# Designing a minibinder against an anti-sigma F protein

The target is a predicted anti-sigma F protein from Desulfobacteraceae, and the sequence here may be just one domain of it. Anti-sigma factors regulate bacterial transcription by holding sigma factors inactive.

The site is largely helical, combining exposed hydrophobic side chains with a pair of glutamates and a nearby glycine-rich loop. Every complex of target and binder described here is a model, so the outcomes are predictions, not measurements.

Target sequence: MISSTWSATLDSLISMQEHVSSLAVEAGATAKQSLSISLIVEEIAVNIINYAYDTEESQTITIEFDKDSDHIYISFIDTGYAFDPLSAEEPDTTKDLNDRQIGGLGLFLVKQMADDIKYNRCDNKNILTVTLNLTN

Starting binder, 63 residues: MAMELTEEQKKELREVKKKSIEEKAEILFEMVENGELSPGQFVRAVRLVFGDDRPEDVAEVLQ

This is the structural model for those sequences.
């Protein structure tokens, strides 16, 4: 397991994506999976930045990366307000698609691209774990 | 900083937006493979290129 922490800001997003995608490729992820991971990281990190914190001062996102022979596990950890993105309704794609930035298209893509996604709240932390099955 | 698309990339991607949904996915993957887009820029490109497509169809072609 590899654990890394960033400031919960948009400026950290590139570093988060490059870090996780690189680890995924080393673990055996395909090029397509690596790009899926970049999408997943952005959608989840932006969600945390926008919803988990009322104040923007000195908040962090921790990403834990783990693997076995058949799976990649990516956990996104924040210390913000309790928020389960999985409790959101299905996206209403019949209207206002361009106006829905969070809880809409992005989260729907994460749910479709991940093989499993689970939320847990403990110790004043939100923990969102994404599982991707390795194809090889 | 931000993984903003350059104006040149946006211009190219607006042409890609006119393609079929399968062609869009193939071109974007190729652009990343060739170094024309970074992985982070790929995410911006997906939003630009697939803005008019159904989310279900987008997920299918990106898998």
């Amino acid at each position: 397991m590899i654990s890394s922490t960033w400031s919960a800001t948009l400026d950290s997003l590139i570093s988060m994506q490059e870090h996780v995608s690189s680890l995924a490729v080393e673990a055996g992820a395909t090029a397509k999976q690596s790009l899926s991971i970049s999408l997943i990281v952005e959608e989840i990190a932006v969600n945390i930045i926008n919803y988990a914190y009322d104040t923007e001062e000195s908040q962090t996102i921790t990403i834990e990366f783990d693997k076995d022979s058949d799976h990649i596990y990516i956990s996104f950890i924040d210390t913000g307000y309790a928020f389960d993105p999985l409790s959101a309704e299905e996206p209403d794609t019949t209207k206002d698609l361009n106006d829905r930035q969070i809880g809409g298209l992005g989260l729907f893509l994460v749910k479709q691209m991940a093989d499993d996604i689970k939320y847990n709240r403990c110790d004043n932390k939100n923990i969102l774990t994404v599982t991707l099955n390795l194809t090889n | 900083m931000a993984m903003e698309l350059t104006e040149e990339q946006k211009k190219e991607l607006r042409e890609v937006k006119k393609k079929s949904i399968e062609e869009k996915a193939e071109i974007l993957f190729e652009m990343v493979e060739n170094g024309e887009l970074s992985p982070g820029q790929f995410v911006r490109a997906v939003r630009l290129v697939f803005g008019d497509d159904r989310p279900e169809d987008v997920a299918e072609v990106l898998q």

At the outset, the binder's helix 3 lies across the target's L35, S38 and L39 and forms salt bridges with its E42 and E43. Helix 2 meets target K32 and L35, helix 4 covers target L105, F108, L109 and Q112, and the N-terminal loop reaches target L13, I14 and Q17. Each mutant is made from the best binder so far, the incumbent, and compared with it.

## Helix 4 and the N-terminal loop

V58I, in helix 4, leaves predicted affinity about the same. Valine rests against the target's L109, and so does isoleucine. Both are branched and hydrophobic, a natural match for leucine, but the extra carbon finds no new partner. The starting design remains the incumbent.

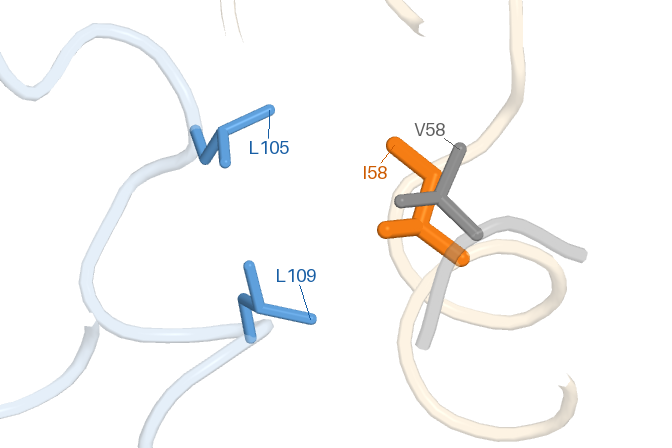
V58I near target L105 and L109, with the old side chain in gray, the new one in orange and target residues in blue. The close-ups each come from a single predicted structure, whose polar contacts are dashed; the text counts only contacts that most of the models share.

With E56R, also in helix 4, the predicted effect is neutral. Glutamate and arginine both lie against the target's F108. Since reversing the charge matters so little, the contact probably relies on the carbon stretch that both side chains share. E56 stays.

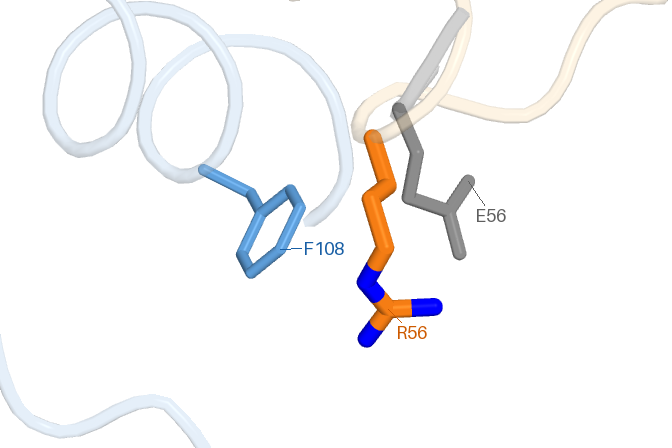
E56R beside target F108.

M3Y, in the N-terminal loop, makes no real difference to the modelled interaction. The flexible methionine touches target L13, I14 and Q17, whereas the stiffer tyrosine keeps only I14 and the binder settles in a different position. The lost contacts seem to be worth little, and the incumbent is unchanged.

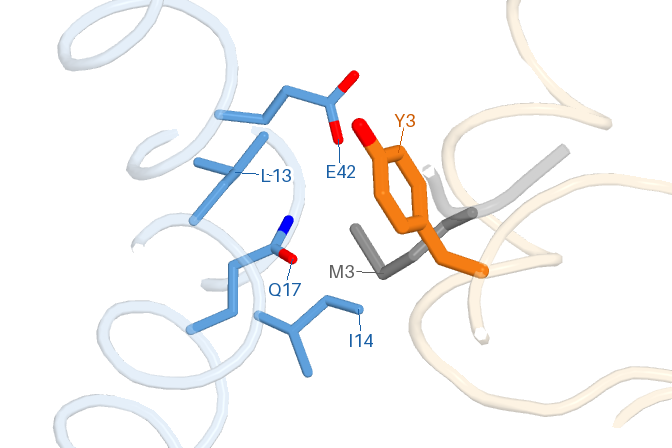
M3Y with target L13, I14, Q17 and E42.

## The target's leucines and methionine

Next is F42W in helix 3, and predicted affinity increases. Tryptophan covers the same target residues as phenylalanine, L35 and L39, but with a broader ring system, and the binder repositions. In helix 4, P55 picks up the target's L109, L62 reaches its M113, and E56 trades its F108 for its Q112. The benefit may therefore come as much from reseating helix 4 as from the larger ring itself. This mutant becomes the incumbent.

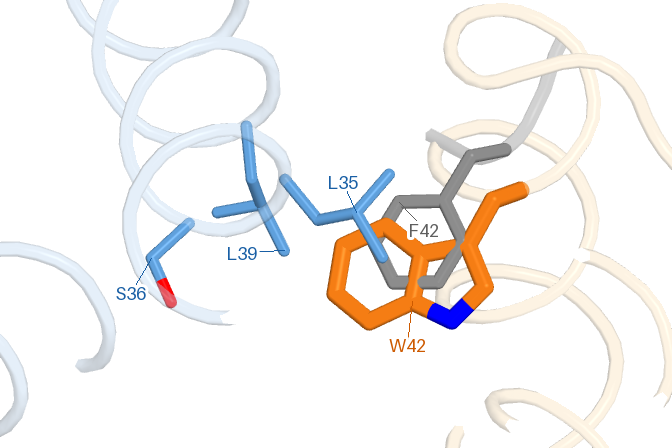
F42W with target L35, S36 and L39.

L62N, near the end of helix 4, has a strongly negative predicted effect. Leucine had been nestled against the target's M113; with asparagine, the model cannot place the binder reliably, so there are no new contacts to interpret. A polar amide is a poor partner for methionine, and asparagine also favors helices less than leucine does. Either could contribute. L62 is retained.

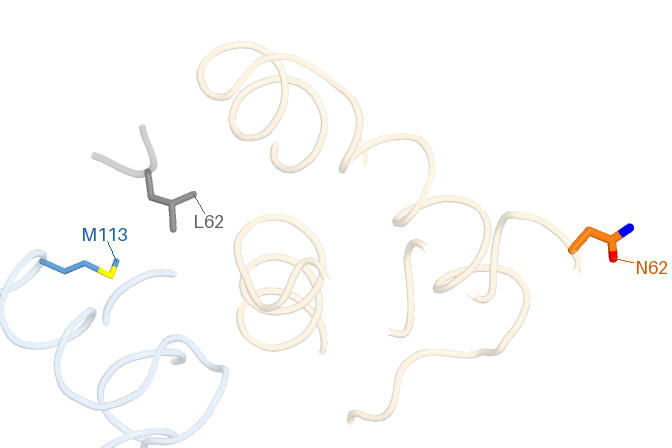
L62N beside target M113, laid onto the incumbent's pose.

V58I comes up again, now alongside W42, and the modelled interaction gets stronger. Position 58 still contacts the target's L109, while elsewhere the binder's R44 gains a contact with target I102. A plausible reading is that the repositioned helix 4 can make use of a slightly larger side chain. The same mutation was neutral in the starting design, so its value depends on context. I58 is carried forward.

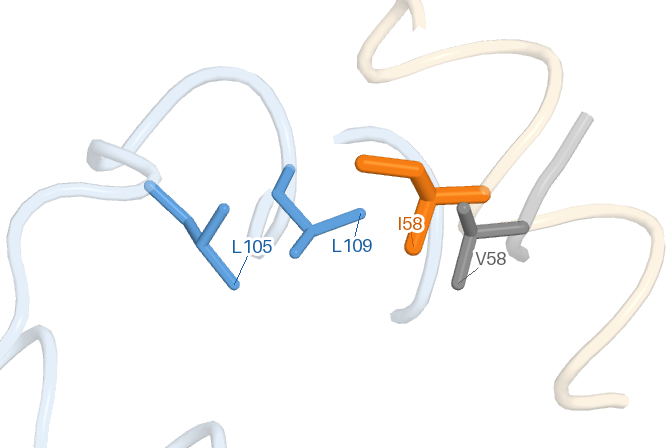
V58I near target L105 and L109, in the binder carrying W42.

## Helix 3 and its surroundings

Pairing R44D with R47P, both in helix 3, lowers predicted affinity. R44 had formed a salt bridge with the target's E42 and leaned on its I102; aspartate instead puts one negative charge near another. R47, which in this incumbent lies against target Q101 and hydrogen bonds to its backbone, gives way to a proline that only grazes target Q101 and L105.

The binder moves, bringing I58 onto target L105 but separating M3 from target I14 and P55 from target L109. Charge repulsion and proline's tendency to disrupt helices are both credible causes, and this mutant cannot tell them apart. Neither mutation is kept.

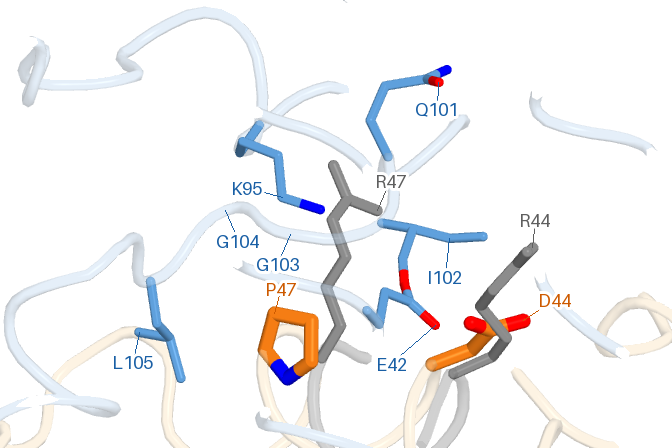
R44D and R47P with target E42, K95 and the loop from Q101 to L105.

When M3Y is combined with W42F, the modelled interaction gets much weaker. The loop residue still touches target I14, and the smaller ring in helix 3 still touches target L35 and L39. The differences lie elsewhere: the binder's P39 loses target L35, and P55 slips from target L109 to L105. Because M3Y was neutral earlier and F42W helped by itself, losing tryptophan is the likelier cause, though tyrosine could behave differently in this background. The incumbent stands.

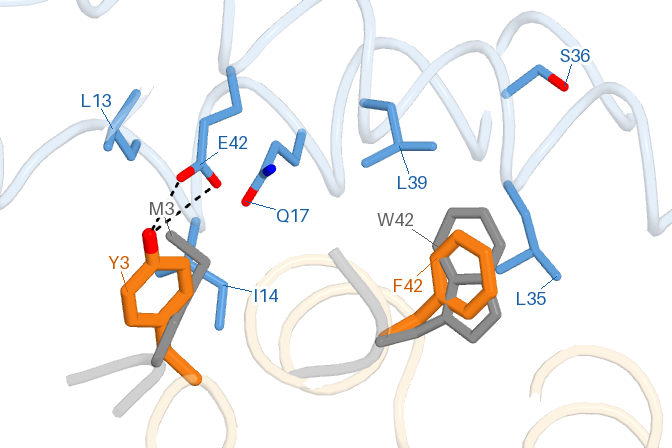
M3Y and W42F with target L13, I14, Q17, L35, S36, L39 and E42.

For the helix 3 pair P39V and R44Y, predicted affinity decreases sharply. Valine preserves proline's contact with the target's L35, but tyrosine makes no lasting contact, giving up arginine's salt bridge to target E42 and its contact with target I102. P55 again parts from target L109. Removing the positive charge is an appealing explanation, although replacing proline could also alter the helix. Both mutations are dropped.

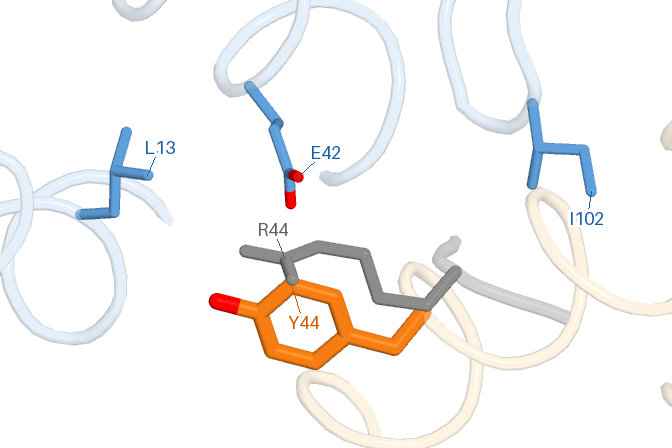
R44Y with target L13, E42 and I102.

## Around the target's I14 and Q17

M1L at the N-terminus and G40L in helix 3 together have a positive predicted effect. Neither original residue has a stable contact with the target. L1 now just brushes target I14, while L40 sits against target I14 and Q17. Leucine supplies nonpolar surface where glycine had no side chain, and it is better suited to a helix. The contacts point toward position 40, but the mutations arrive together, and both enter the incumbent.

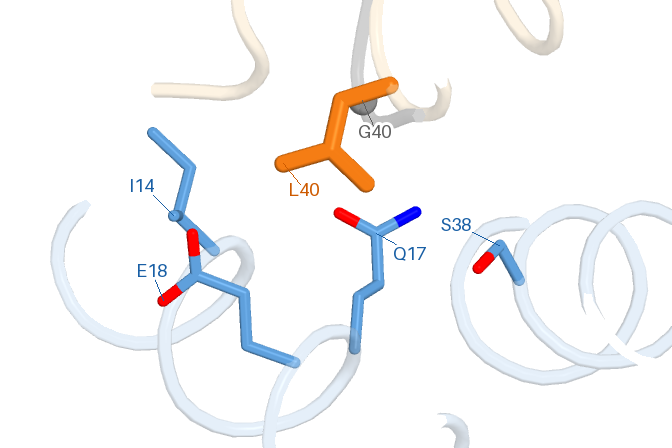
G40L with target I14, Q17, E18 and S38.

A2L with L40G weakens the modelled interaction. Position 2, in the loop, stays clear of the target as either alanine or leucine, and glycine at 40 surrenders the contacts with target I14 and Q17. Since L1 is still present, this supports a role for L40, with the caveat that A2L is never tested alone. The incumbent keeps A2 and L40.

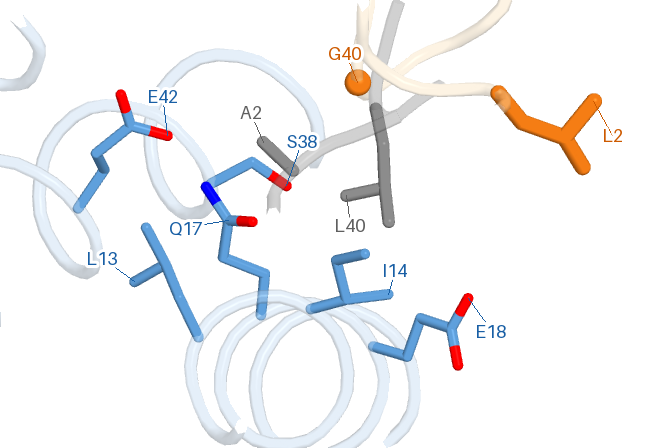
A2L and L40G with target L13, I14, Q17, E18, S38 and E42.

## Across helices 2, 3 and 4

The predicted effect of R47T in helix 3 plus I58T in helix 4 is strongly negative. In the incumbent, R47 now forms salt bridges with target E42 and E43, and I58 rests on target L109. The mutant yields no trustworthy binding arrangement. Threonine may be too short to reach the glutamates from 47 and too polar for the leucine facing 58, but the blame cannot be assigned. The mutant is discarded.

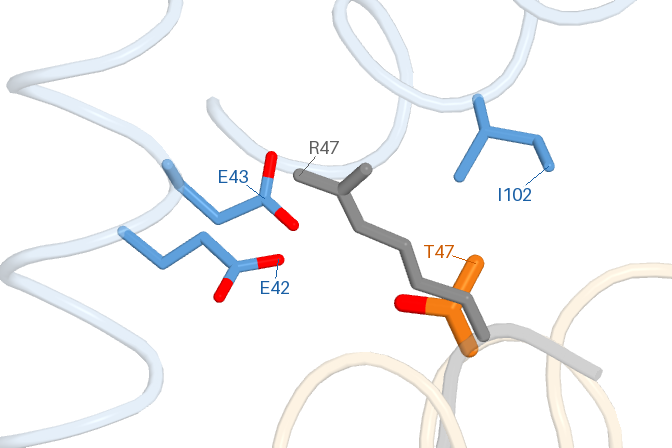
R47T near target E42, E43 and I102, laid onto the incumbent's pose.

L40F and V46W, both in helix 3, bring a large decrease in predicted affinity. Where leucine met target I14 and Q17, phenylalanine meets Q17 and E18, exchanging a hydrophobic partner for a charged one. Valine only skimmed target L39, whereas tryptophan reaches L39, L109 and M113.

Meanwhile helix 4 loses ground: P55 leaves target L109, E56 leaves target Q112 and A59 leaves target M113. Tryptophan may be crowding into space that helix 4 was using, although L40F could share responsibility. L40 and V46 remain.

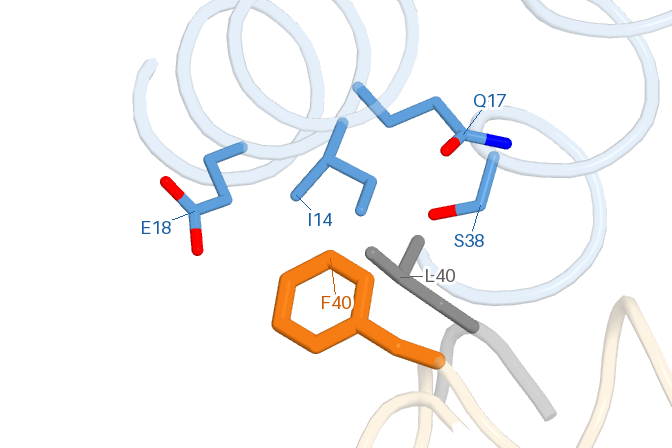
L40F with target I14, Q17, E18 and S38.

In helix 2, F29V makes the modelled interaction weaker. The phenylalanine ring lies against the target's L35 and K32, probably using the lysine's long carbon chain, and valine holds neither contact. A new backbone hydrogen bond between the binder's Q63 and target K32 does not make up the difference. F29 stays.

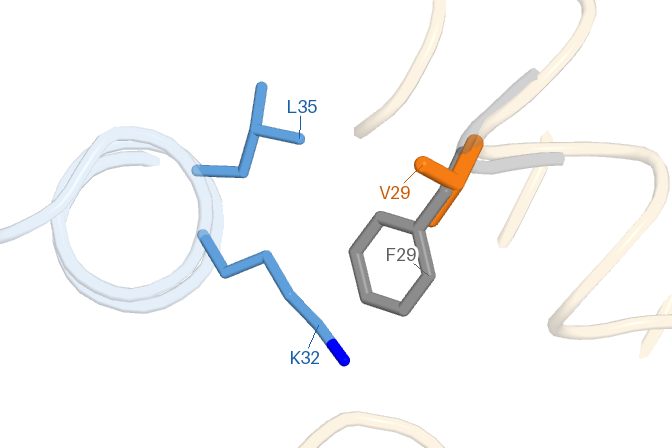
F29V beside target K32 and L35.

Predicted affinity increases with R47H and L48M, neighbors in helix 3. Arginine's salt bridges to target E42 and E43 are replaced by a histidine that hydrogen bonds to E43 and tucks against target G103 and L105. A compact polar ring may suit this junction of acidic helix and loop better than a long charged chain. Position 48 has no persistent target contact before or after, but methionine could act through the binder's own packing, so histidine cannot take sole credit. Both mutations join the incumbent.

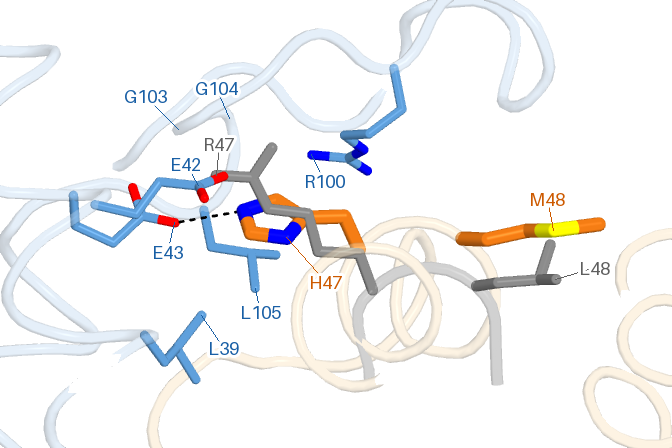
R47H and L48M with target L39, E42, E43, R100, G103, G104 and L105.

F29G, in helix 2, has a negative predicted effect. As with valine, the contacts with target K32 and L35 vanish and the binder's Q63 gains a backbone hydrogen bond to K32. Glycine may also loosen the helix, but the shared outcome suggests that position 29 needs a side chain large enough to reach the target. The incumbent keeps its phenylalanine.

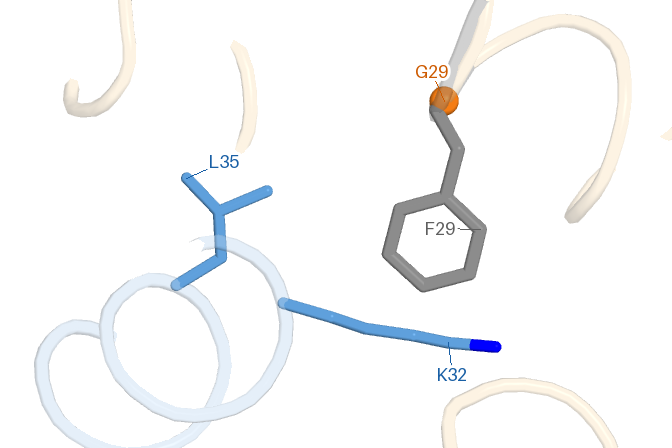
F29G beside target K32 and L35.

## The whole interface

The best design carries M1L, G40L, F42W, R47H, L48M and V58I. Its modelled interaction is much stronger than the starting binder's, and its interface is predicted with confidence.

Final binder: LAMELTEEQKKELREVKKKSIEEKAEILFEMVENGELSPLQWVRAVHMVFGDDRPEDIAEVLQ

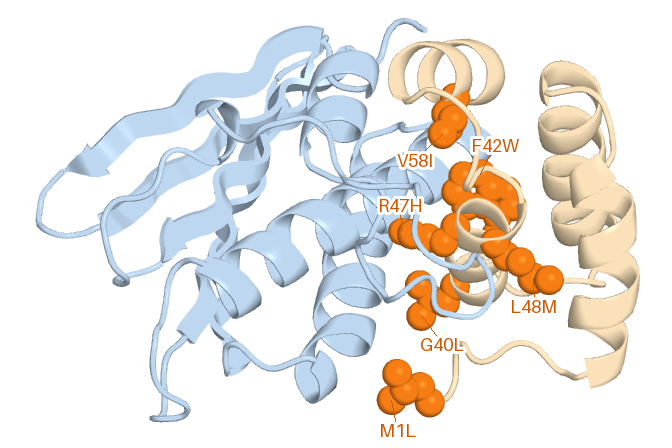
The final complex, with the target in pale blue, the binder in pale orange and side chains that differ from the start as orange spheres.

The predictions favor a binder that covers the target's exposed hydrophobic side chains. Over target L35 and L39, they prefer tryptophan at binder position 42, flanked by a large side chain such as phenylalanine at 29 and compact valines at 32, 43 and 46. Against target L109 and M113, they favor isoleucine at 58, once W42 is present, and leucine at 62. Leucine at 40 appears to suit target I14 and Q17.

At the acidic patch, the favored arrangement is arginine at binder position 44, facing target E42 and I102, and histidine at 47, between target E43 and the loop, though the latter is only tested with M48. Binder positions 3 and 56 look more forgiving, at least in the starting design.

The models argue against shrinking binder position 29 or putting asparagine at 62. Less certainly, because the evidence comes from paired mutations, they disfavor aspartate or tyrosine at 44, proline or threonine at 47, threonine at 58, and bulky aromatics at 40 and 46. Several mutants with lower predicted affinity also pull the binder's P55 off the target's L109, so any change in helix 3 is best judged by whether it leaves helix 4 well seated.